# Mutating a minibinder against a Cellvibrionaceae monooxygenase family protein

The target is an antibiotic biosynthesis monooxygenase family protein from Cellvibrionaceae.

Target sequence: MIHVLIERELADGMVSTYEQLLKGALRRSFVVSGFIAGEAYSDIDNPHKRILWCKWRSLEDWQRWFHSEERDSLLRQMRPMLIGNEKITVLEH

Starting binder sequence: SDERFRDYVIRFGLAYGARYADSFSDEDEELQFRLKAAVKSGNAGAYRGELRELLARSRLAARALEAFREEELTEEEWEEFMRQLRAGQ

The two are predicted to dock like this:
């Protein structure tokens, strides 16, 4: 099992829109091969900084999702809600 | 409806994974995989059966169901979910 941390900073006024988009994306991810879990967190000192903590069965499963058209479509919808680029950290235990 | 029941199953599956994925045994992982495959198939009988088996065989899933009831569902939603889960028994 690997962990993927995704850090995003939300543009002003985008919190509710981002949260709704992310909720739908996590629900669709339930049937994505190798996806195990995802939880969203807010930075206490900067509530527009969001961290998505994901668990994937394997690096291969994460890489397949990372390069998928479904993820690319999600990011295109998400881009207007973000300041800058997301930061992705892939971890193993 | 089958669509509403499918949504309950997905919401439960996500809550279960989020709460307990770090604690899954090999059997818990296999049962979760079977549930995911059944949901992907779209066959309500299949994911109803797999969810029943998961809840019967996994203590972590049984605990997750209690939390799901308390934290995620209204009383009306719980009654609807359980009615659909028990259909045909």
């Amino acid at each position: 099992m690997i962990h993927v941390l995704i850090e995003r900073e939300l543009a002003d006024g985008m919190v509710s829109t981002y949260e709704q988009l992310l909720k739908g994306a996590l629900r669709r991810s339930f049937v994505v091969s190798g996806f195990i879990a995802g939880e969203a967190y807010s930075d206490i000192d900067n509530p527009h900084k969001r961290i998505l903590w994901c668990k994937w069965r394997s690096l291969e499963d994460w890489q397949r999702w990372f390069h998928s058209e479904e993820r690319d479509s999600l990011l295109r919808q998400m881009r207007p809600m973000l300041i800058g680029n997301e930061k992705i950290t892939v971890l193993e235990h | 409806s089958d669509e509403r029941f499918r949504d309950y199953v997905i919401r439960f599956g996500l809550a279960y994974g989020a709460r307990y994925a770090d604690s899954f045994s090999d059997e818990d992982e296999e049962l979760q995989f079977r549930l995911k495959a059944a949901v992907k198939s779209g066959n309500a009988g299949a994911y109803r059966g797999e969810l029943r088996e998961l809840l019967a065989r996994s203590r972590l899933a049984a605990r997750a169901l209690e939390a799901f009831r308390e934290e995620e569902l209204t009383e009306e939603e719980w009654e609807e979910f359980m009615r659909q889960l028990r259909a045909g028994q």

Every structure and outcome here is a computed prediction about the interface, and none is a laboratory measurement.

1. What happens when the starting design, our first parent, has L changed to Y at position 14 in helix 1? Predicted binding is greatly reduced, and the parent stays. The binder's L14 rests against L26, R27 and F30 on a target helix. The tyrosine variant cannot be placed reliably on the target, so there are no new contacts to examine, although a rigid ring may fit poorly in leucine's place.

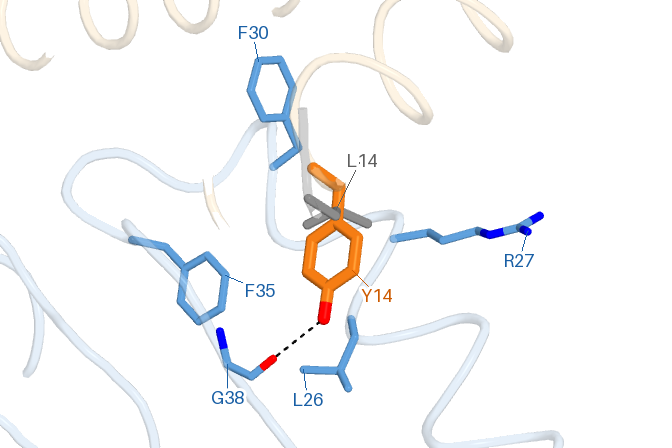
L to Y at binder position 14 near target L26, R27 and F30, with the old side chain gray, the new one orange and target residues blue. Only one of the repeated predictions is pictured each time, with dashes for its possible hydrogen bonds; only those that persist from model to model count as bonds in the text.

2. How does A to F at position 21, further along helix 1, fare? It scores far below the parent. Alanine only grazes the target's M1, I36 and K55. Phenylalanine lies against target A37, W53 and K55 and makes a backbone hydrogen bond to K55, while binder Q32 gains a hydrogen bond to the backbone of target I36. These added contacts do not explain the decline.

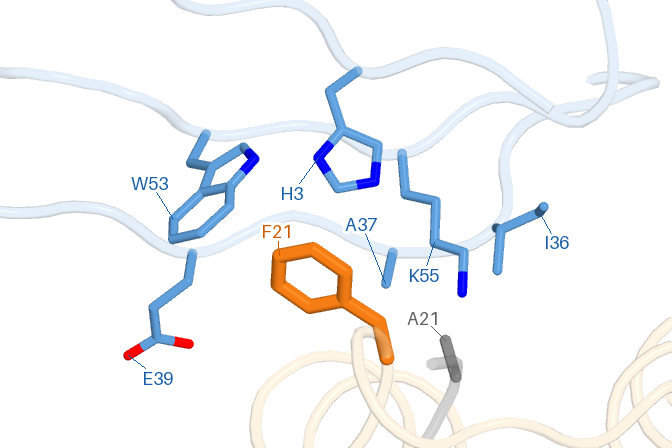
A to F at binder position 21, with target I36, A37, W53 and K55.

3. What does K to V at position 40 in helix 2 do? The variant is expected to be a much weaker binder. Both side chains touch the target's V31, so the contacts offer no clear cause. Lysine's long, flexible chain may suit this helical site better than a short, branched one.

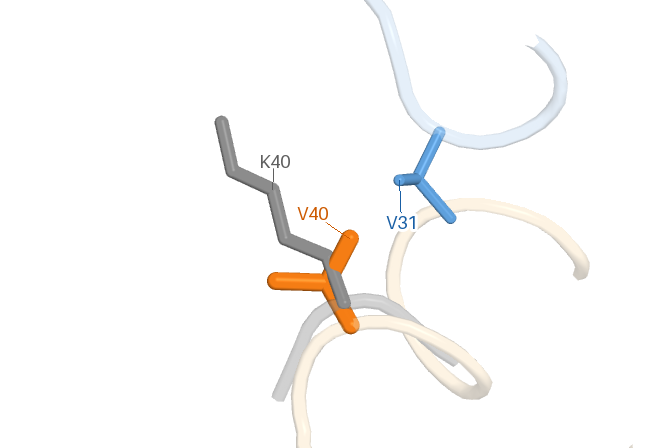
K to V at binder position 40, beside target V31.

4. Suppose we change I to L at position 10 in helix 1: what follows? Predicted binding is sharply reduced. Isoleucine meets the target's R27 and F30, whereas leucine keeps only F30. Binder L14 and V39 also lose contact with F30, though L14 picks up target F35. Since the two side chains are isomers, their branching probably affects how the surrounding residues settle around F30.

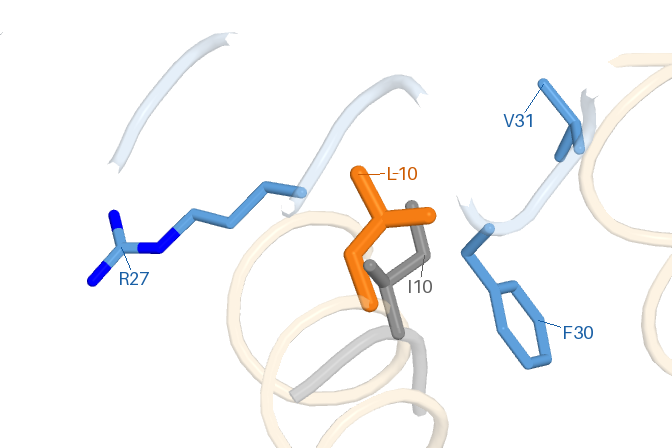
I to L at binder position 10, with target R27, F30 and V31.

5. And the opposite exchange, L to I at position 14? This also scores far below the parent. Isoleucine retains the target's R27 and F30 but loses L26, and a new hydrogen bond from binder D22 to target H3 does not make up the difference. The site appears to select for shape as well as hydrophobicity.

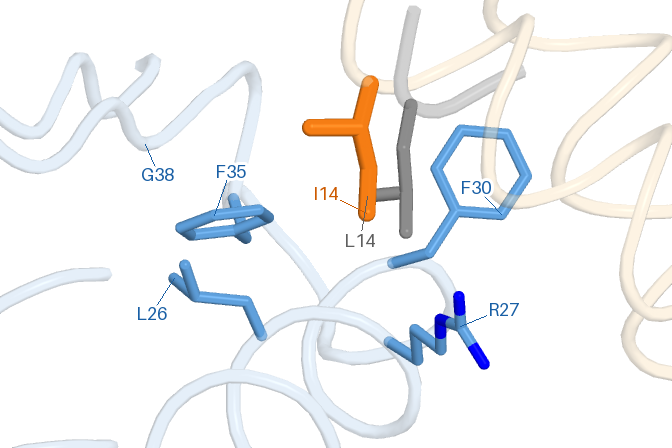
L to I at binder position 14, with target L26, R27 and F30.

6. What comes of K to A at position 36 in helix 2? Predicted binding is improved, and this design becomes the parent. Alanine stays against the target's F30 but gives up lysine's hydrogen bonds to the backbone of F30 and F35. Elsewhere, binder F24 meets target I36, binder Q32 hydrogen bonds to that residue's backbone, and binder F33 reaches target G34, while binder A18 loses target E39. A smaller side chain may let its neighbors settle closer to the target.

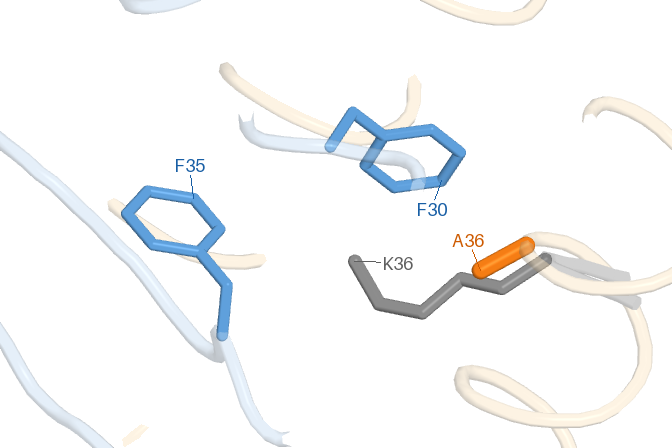
K to A at binder position 36, with target F30 and F35.

7. How does E to F at position 72 in helix 4 compare? It scores below the parent and is dropped. Neither residue has a lasting contact with the target, so the interface does not account for this. Trading a charge for an oily ring might be unfavorable for the binder's own fold.

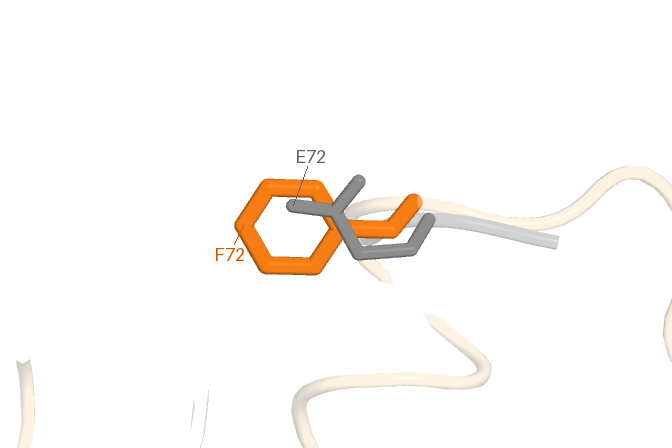
E to F at binder position 72, with no target residue near enough to draw.

8. What about G to D at position 45 in helix 3? Predicted binding is essentially unchanged, and the parent keeps glycine. Neither residue engages the target consistently, and the site seems to tolerate the added negative charge.

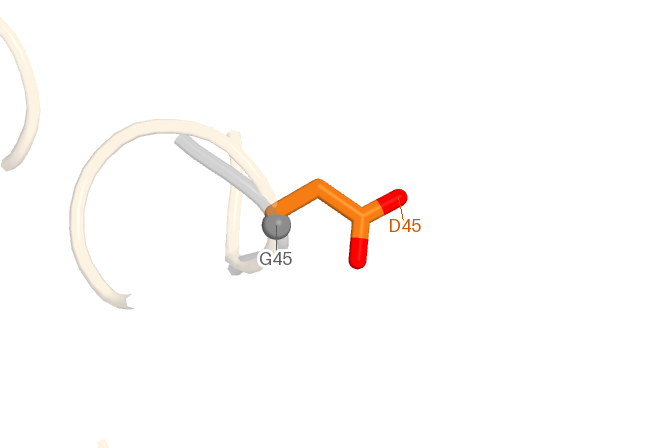
G to D at binder position 45, with no target residue within drawing range.

9. Where does Q to H at position 32 in helix 2 leave us? The variant scores about level with the parent and is not kept. Glutamine's hydrogen bond to the backbone of target I36 disappears, and histidine only brushes target F30, F35 and I36. Binder F24 also loses I36, but binder A18 regains target E39 and binder D22 hydrogen bonds to target H3. The gains and losses may roughly cancel.

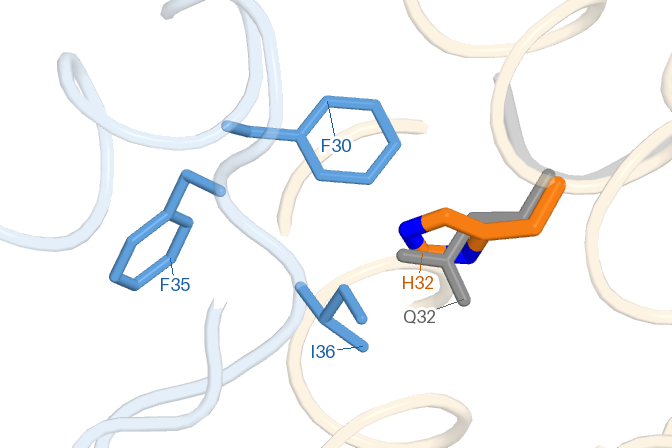
Q to H at binder position 32, with target F30, F35 and I36.

10. What is the effect of G to F at position 13 in helix 1? A much weaker binder is expected. Glycine makes only glancing contact with the target's F30, and the phenylalanine variant yields no trustworthy arrangement of the complex. There may be too little room for a ring here, though no new contacts are available to confirm that.

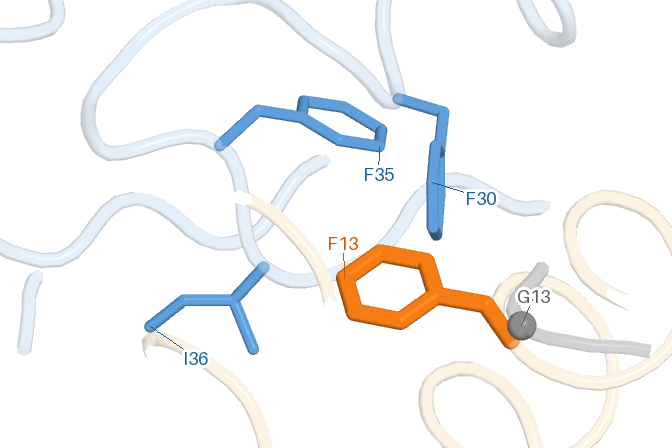
G to F at binder position 13, with target F30, F35 and I36.

11. Back in helix 2, how does K to H at position 40 turn out? It scores far below the parent. Histidine keeps the contact with target V31, as valine does, so that contact again fails to explain the result. Both replacements lack lysine's reach and its dependable positive charge, either of which could matter.

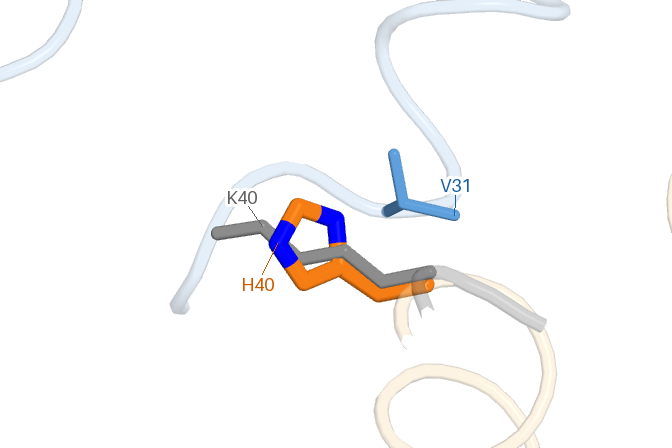
K to H at binder position 40, beside target V31.

12. What should we expect from D to Y at position 22 in helix 1? Predicted binding is reduced. Aspartate forms a salt bridge with the target's K55, which tyrosine exchanges for packing against target H3 and W53. Binder A18 and E29 gain contacts with target E39 and M1, respectively, and binder A21 gains a backbone hydrogen bond to K55, but binder F33 loses target G34 and I36. The charge pair and the F33 packing are plausibly worth more than what replaces them.

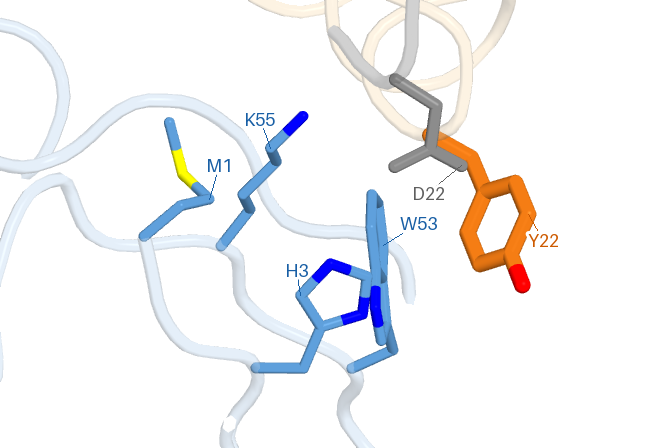
D to Y at binder position 22, with target M1, H3, W53 and K55.

13. What if L to W at position 14 and G to A at position 17, both in helix 1, come together with A to R at position 36 in helix 2? The design is expected to be a far weaker binder. Tryptophan keeps target L26 and F30 and adds S29 and F35, but loses R27. Position 17 still only skims target I36 and A37. Arginine lies against target F30 and I36 and hydrogen bonds to the backbone of F35 and I36. Meanwhile, binder R11 leaves target R27, and binder F24 leaves target I36. The added bulk may shift the interface, but no single mutation can be blamed.

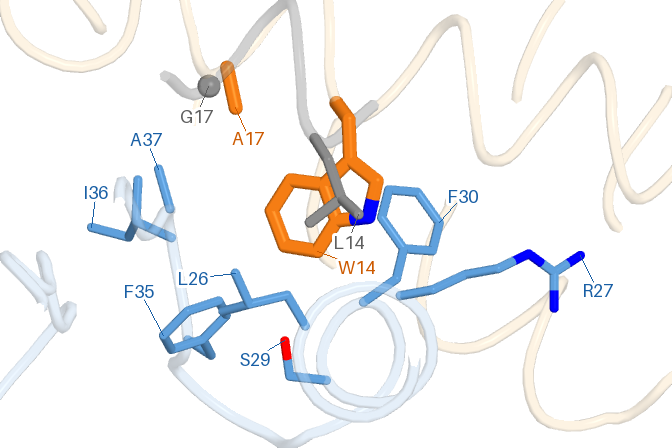
L to W at binder position 14 and G to A at position 17, with target L26, R27, S29, F30, F35, I36 and A37.

14. How does the binder respond to R to M at position 6 in helix 1, with V to F at position 39 and K to Y at position 40 in helix 2? Predicted binding is greatly reduced. In the parent, R6 lightly touches target V31, K40 rests on it, and V39 contacts both V31 and target F30. The variant has no reliable placement on the target. Aromatic rings could crowd this patch, although the loss of K40, costly in earlier trials, might be enough by itself.

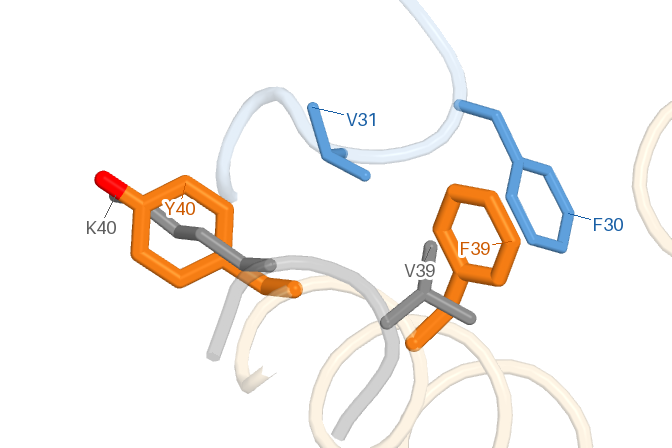
V to F at binder position 39 and K to Y at position 40, with target F30 and V31.

15. What does L to V at position 14 in helix 1 bring? It scores below the parent, so leucine stays. Valine still meets the target's L26 and R27 but no longer reaches F30. Together with the tyrosine and isoleucine trials, this suggests that leucine's particular length and branching suit this part of the target helix.

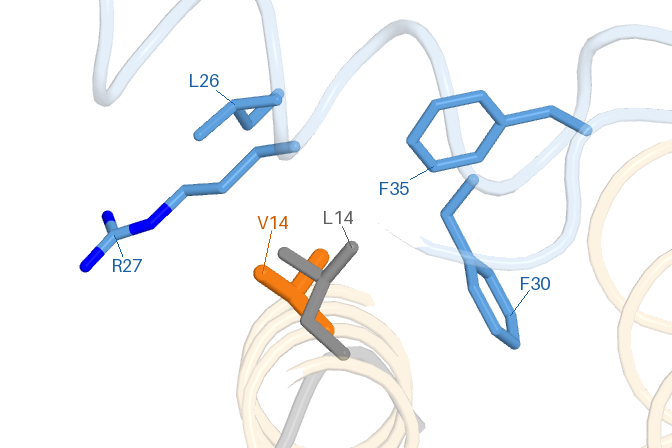
L to V at binder position 14, with target L26, R27, F30 and F35.

16. What results from combining F to W at position 24 in a loop, Q to H at position 32 in helix 2 and E to D at position 80 in helix 5? The design is expected to be a stronger binder and becomes the parent. Tryptophan maintains the contact with target I36, histidine trades the hydrogen bond to the I36 backbone for packing against target F30, and position 80 still has no stable target contact. Binder A18 gains target E39 and a backbone hydrogen bond to target K55, binder D22 gains target M1, and binder L14 loses target L26. Histidine alone makes little difference in trial 9, so the gain seems to need at least one of its companions, neither of which is tested separately.

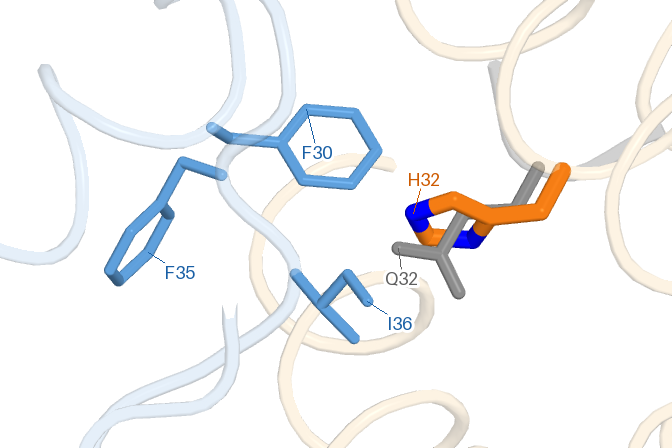
Q to H at binder position 32, with target F30, F35 and I36.

17. What happens with D to H at position 7 in helix 1? Predicted binding is about unchanged, and aspartate is retained. The salt bridge to target R27 is lost, and histidine finds no regular partner on the target. The bridge apparently contributes little, as is common when water competes for both charges.

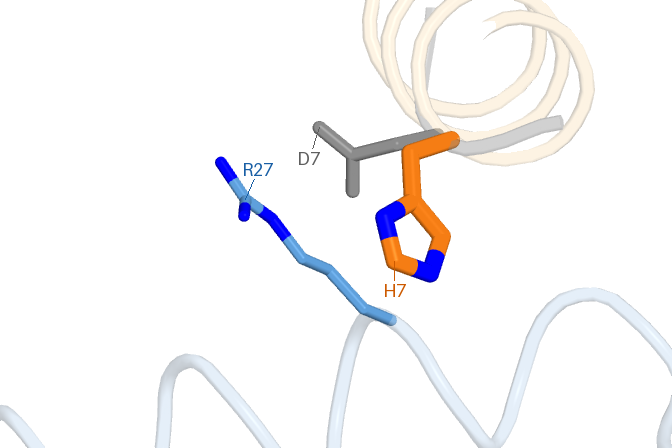
D to H at binder position 7, beside target R27.

18. How does L to Q at position 35 in helix 2 fare? It scores roughly the same as the parent, which stays. Leucine sits against the target's F30, while the polar glutamine scarcely reaches it. Some contacts with F30 thus appear dispensable, perhaps because other binder residues still cover the ring.

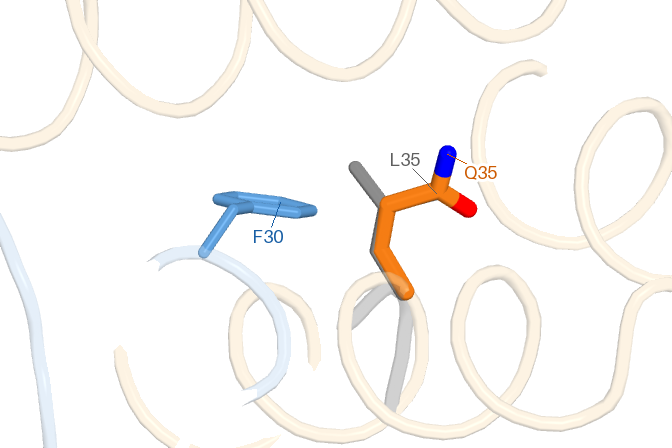
L to Q at binder position 35, beside target F30.

19. What do I to A at position 10 and L to A at position 14 in helix 1 do alongside K to R at position 40 in helix 2? Predicted binding is greatly reduced, and the mutations are dropped. Binder A10 keeps target F30 but loses R27, and binder A14 only grazes F30, where leucine contacts target R27, F30 and F35. Arginine stays against target V31 and adds a hydrogen bond to its backbone. Further along, binder A18 loses target E39 and K55, and binder D22 loses its hydrogen bond to target H3. Lost hydrophobic packing along helix 1 is a likely cause, but the mutations' effects cannot be separated.

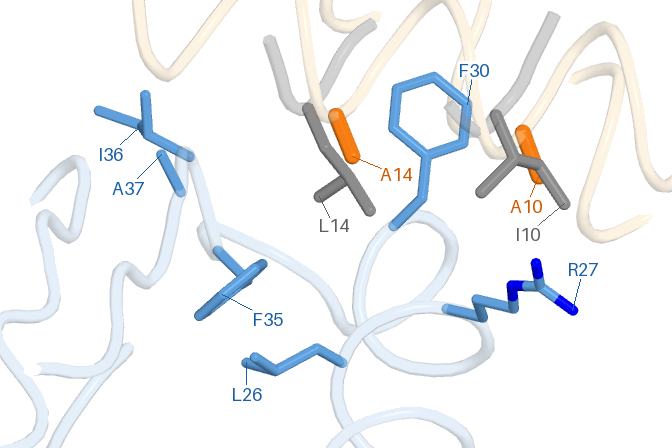
I to A at binder position 10 and L to A at position 14, with target L26, R27, F30 and F35.

The best design overall comes from trial 16 and scores far above the start, with a confidently predicted interface. It carries F to W at position 24, Q to H at position 32, K to A at position 36 and E to D at position 80.

Final binder sequence: SDERFRDYVIRFGLAYGARYADSWSDEDEELHFRLAAAVKSGNAGAYRGELRELLARSRLAARALEAFREEELTEEEWEDFMRQLRAGQ

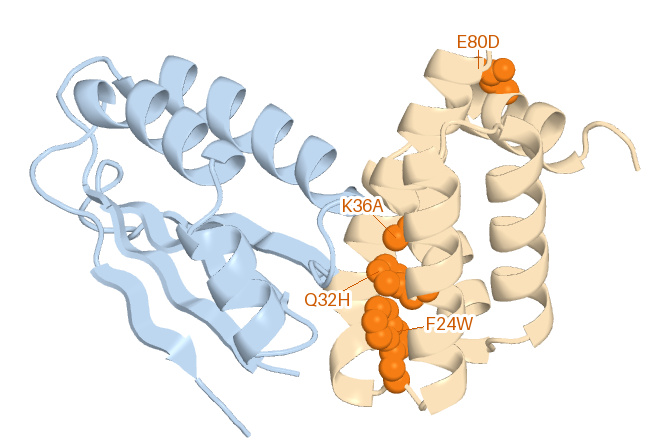
The whole final complex, with the target pale blue, the binder pale orange and the side chains that differ from the start shown as orange spheres.

What, then, does this target want from a binder? The predictions favor closely fitted hydrophobic packing around the target helix bearing R27, F30 and V31. On the binder, that means isoleucine at position 10 and leucine at 14, where even an isomer is costly, and lysine at 40 in preference to valine or histidine. Alanine is favored over lysine at 36, and V39 completes the patch, though it is never tested alone.

Near the target's strands, the predictions favor aspartate at binder position 22, paired with target K55. They also favor the combination that places binder W24 against target I36 and binder H32 against target F30, with binder A18 and F33 adding contacts nearby. Binder positions 7, 35 and 45 tolerate the substitutions tried. The changes to avoid are large rings at binder positions 13, 14, 21 and 22, and phenylalanine at 72, even though it lies outside the interface. Extra contacts alone are a poor guide, since several variants gain them and are still predicted to bind more weakly.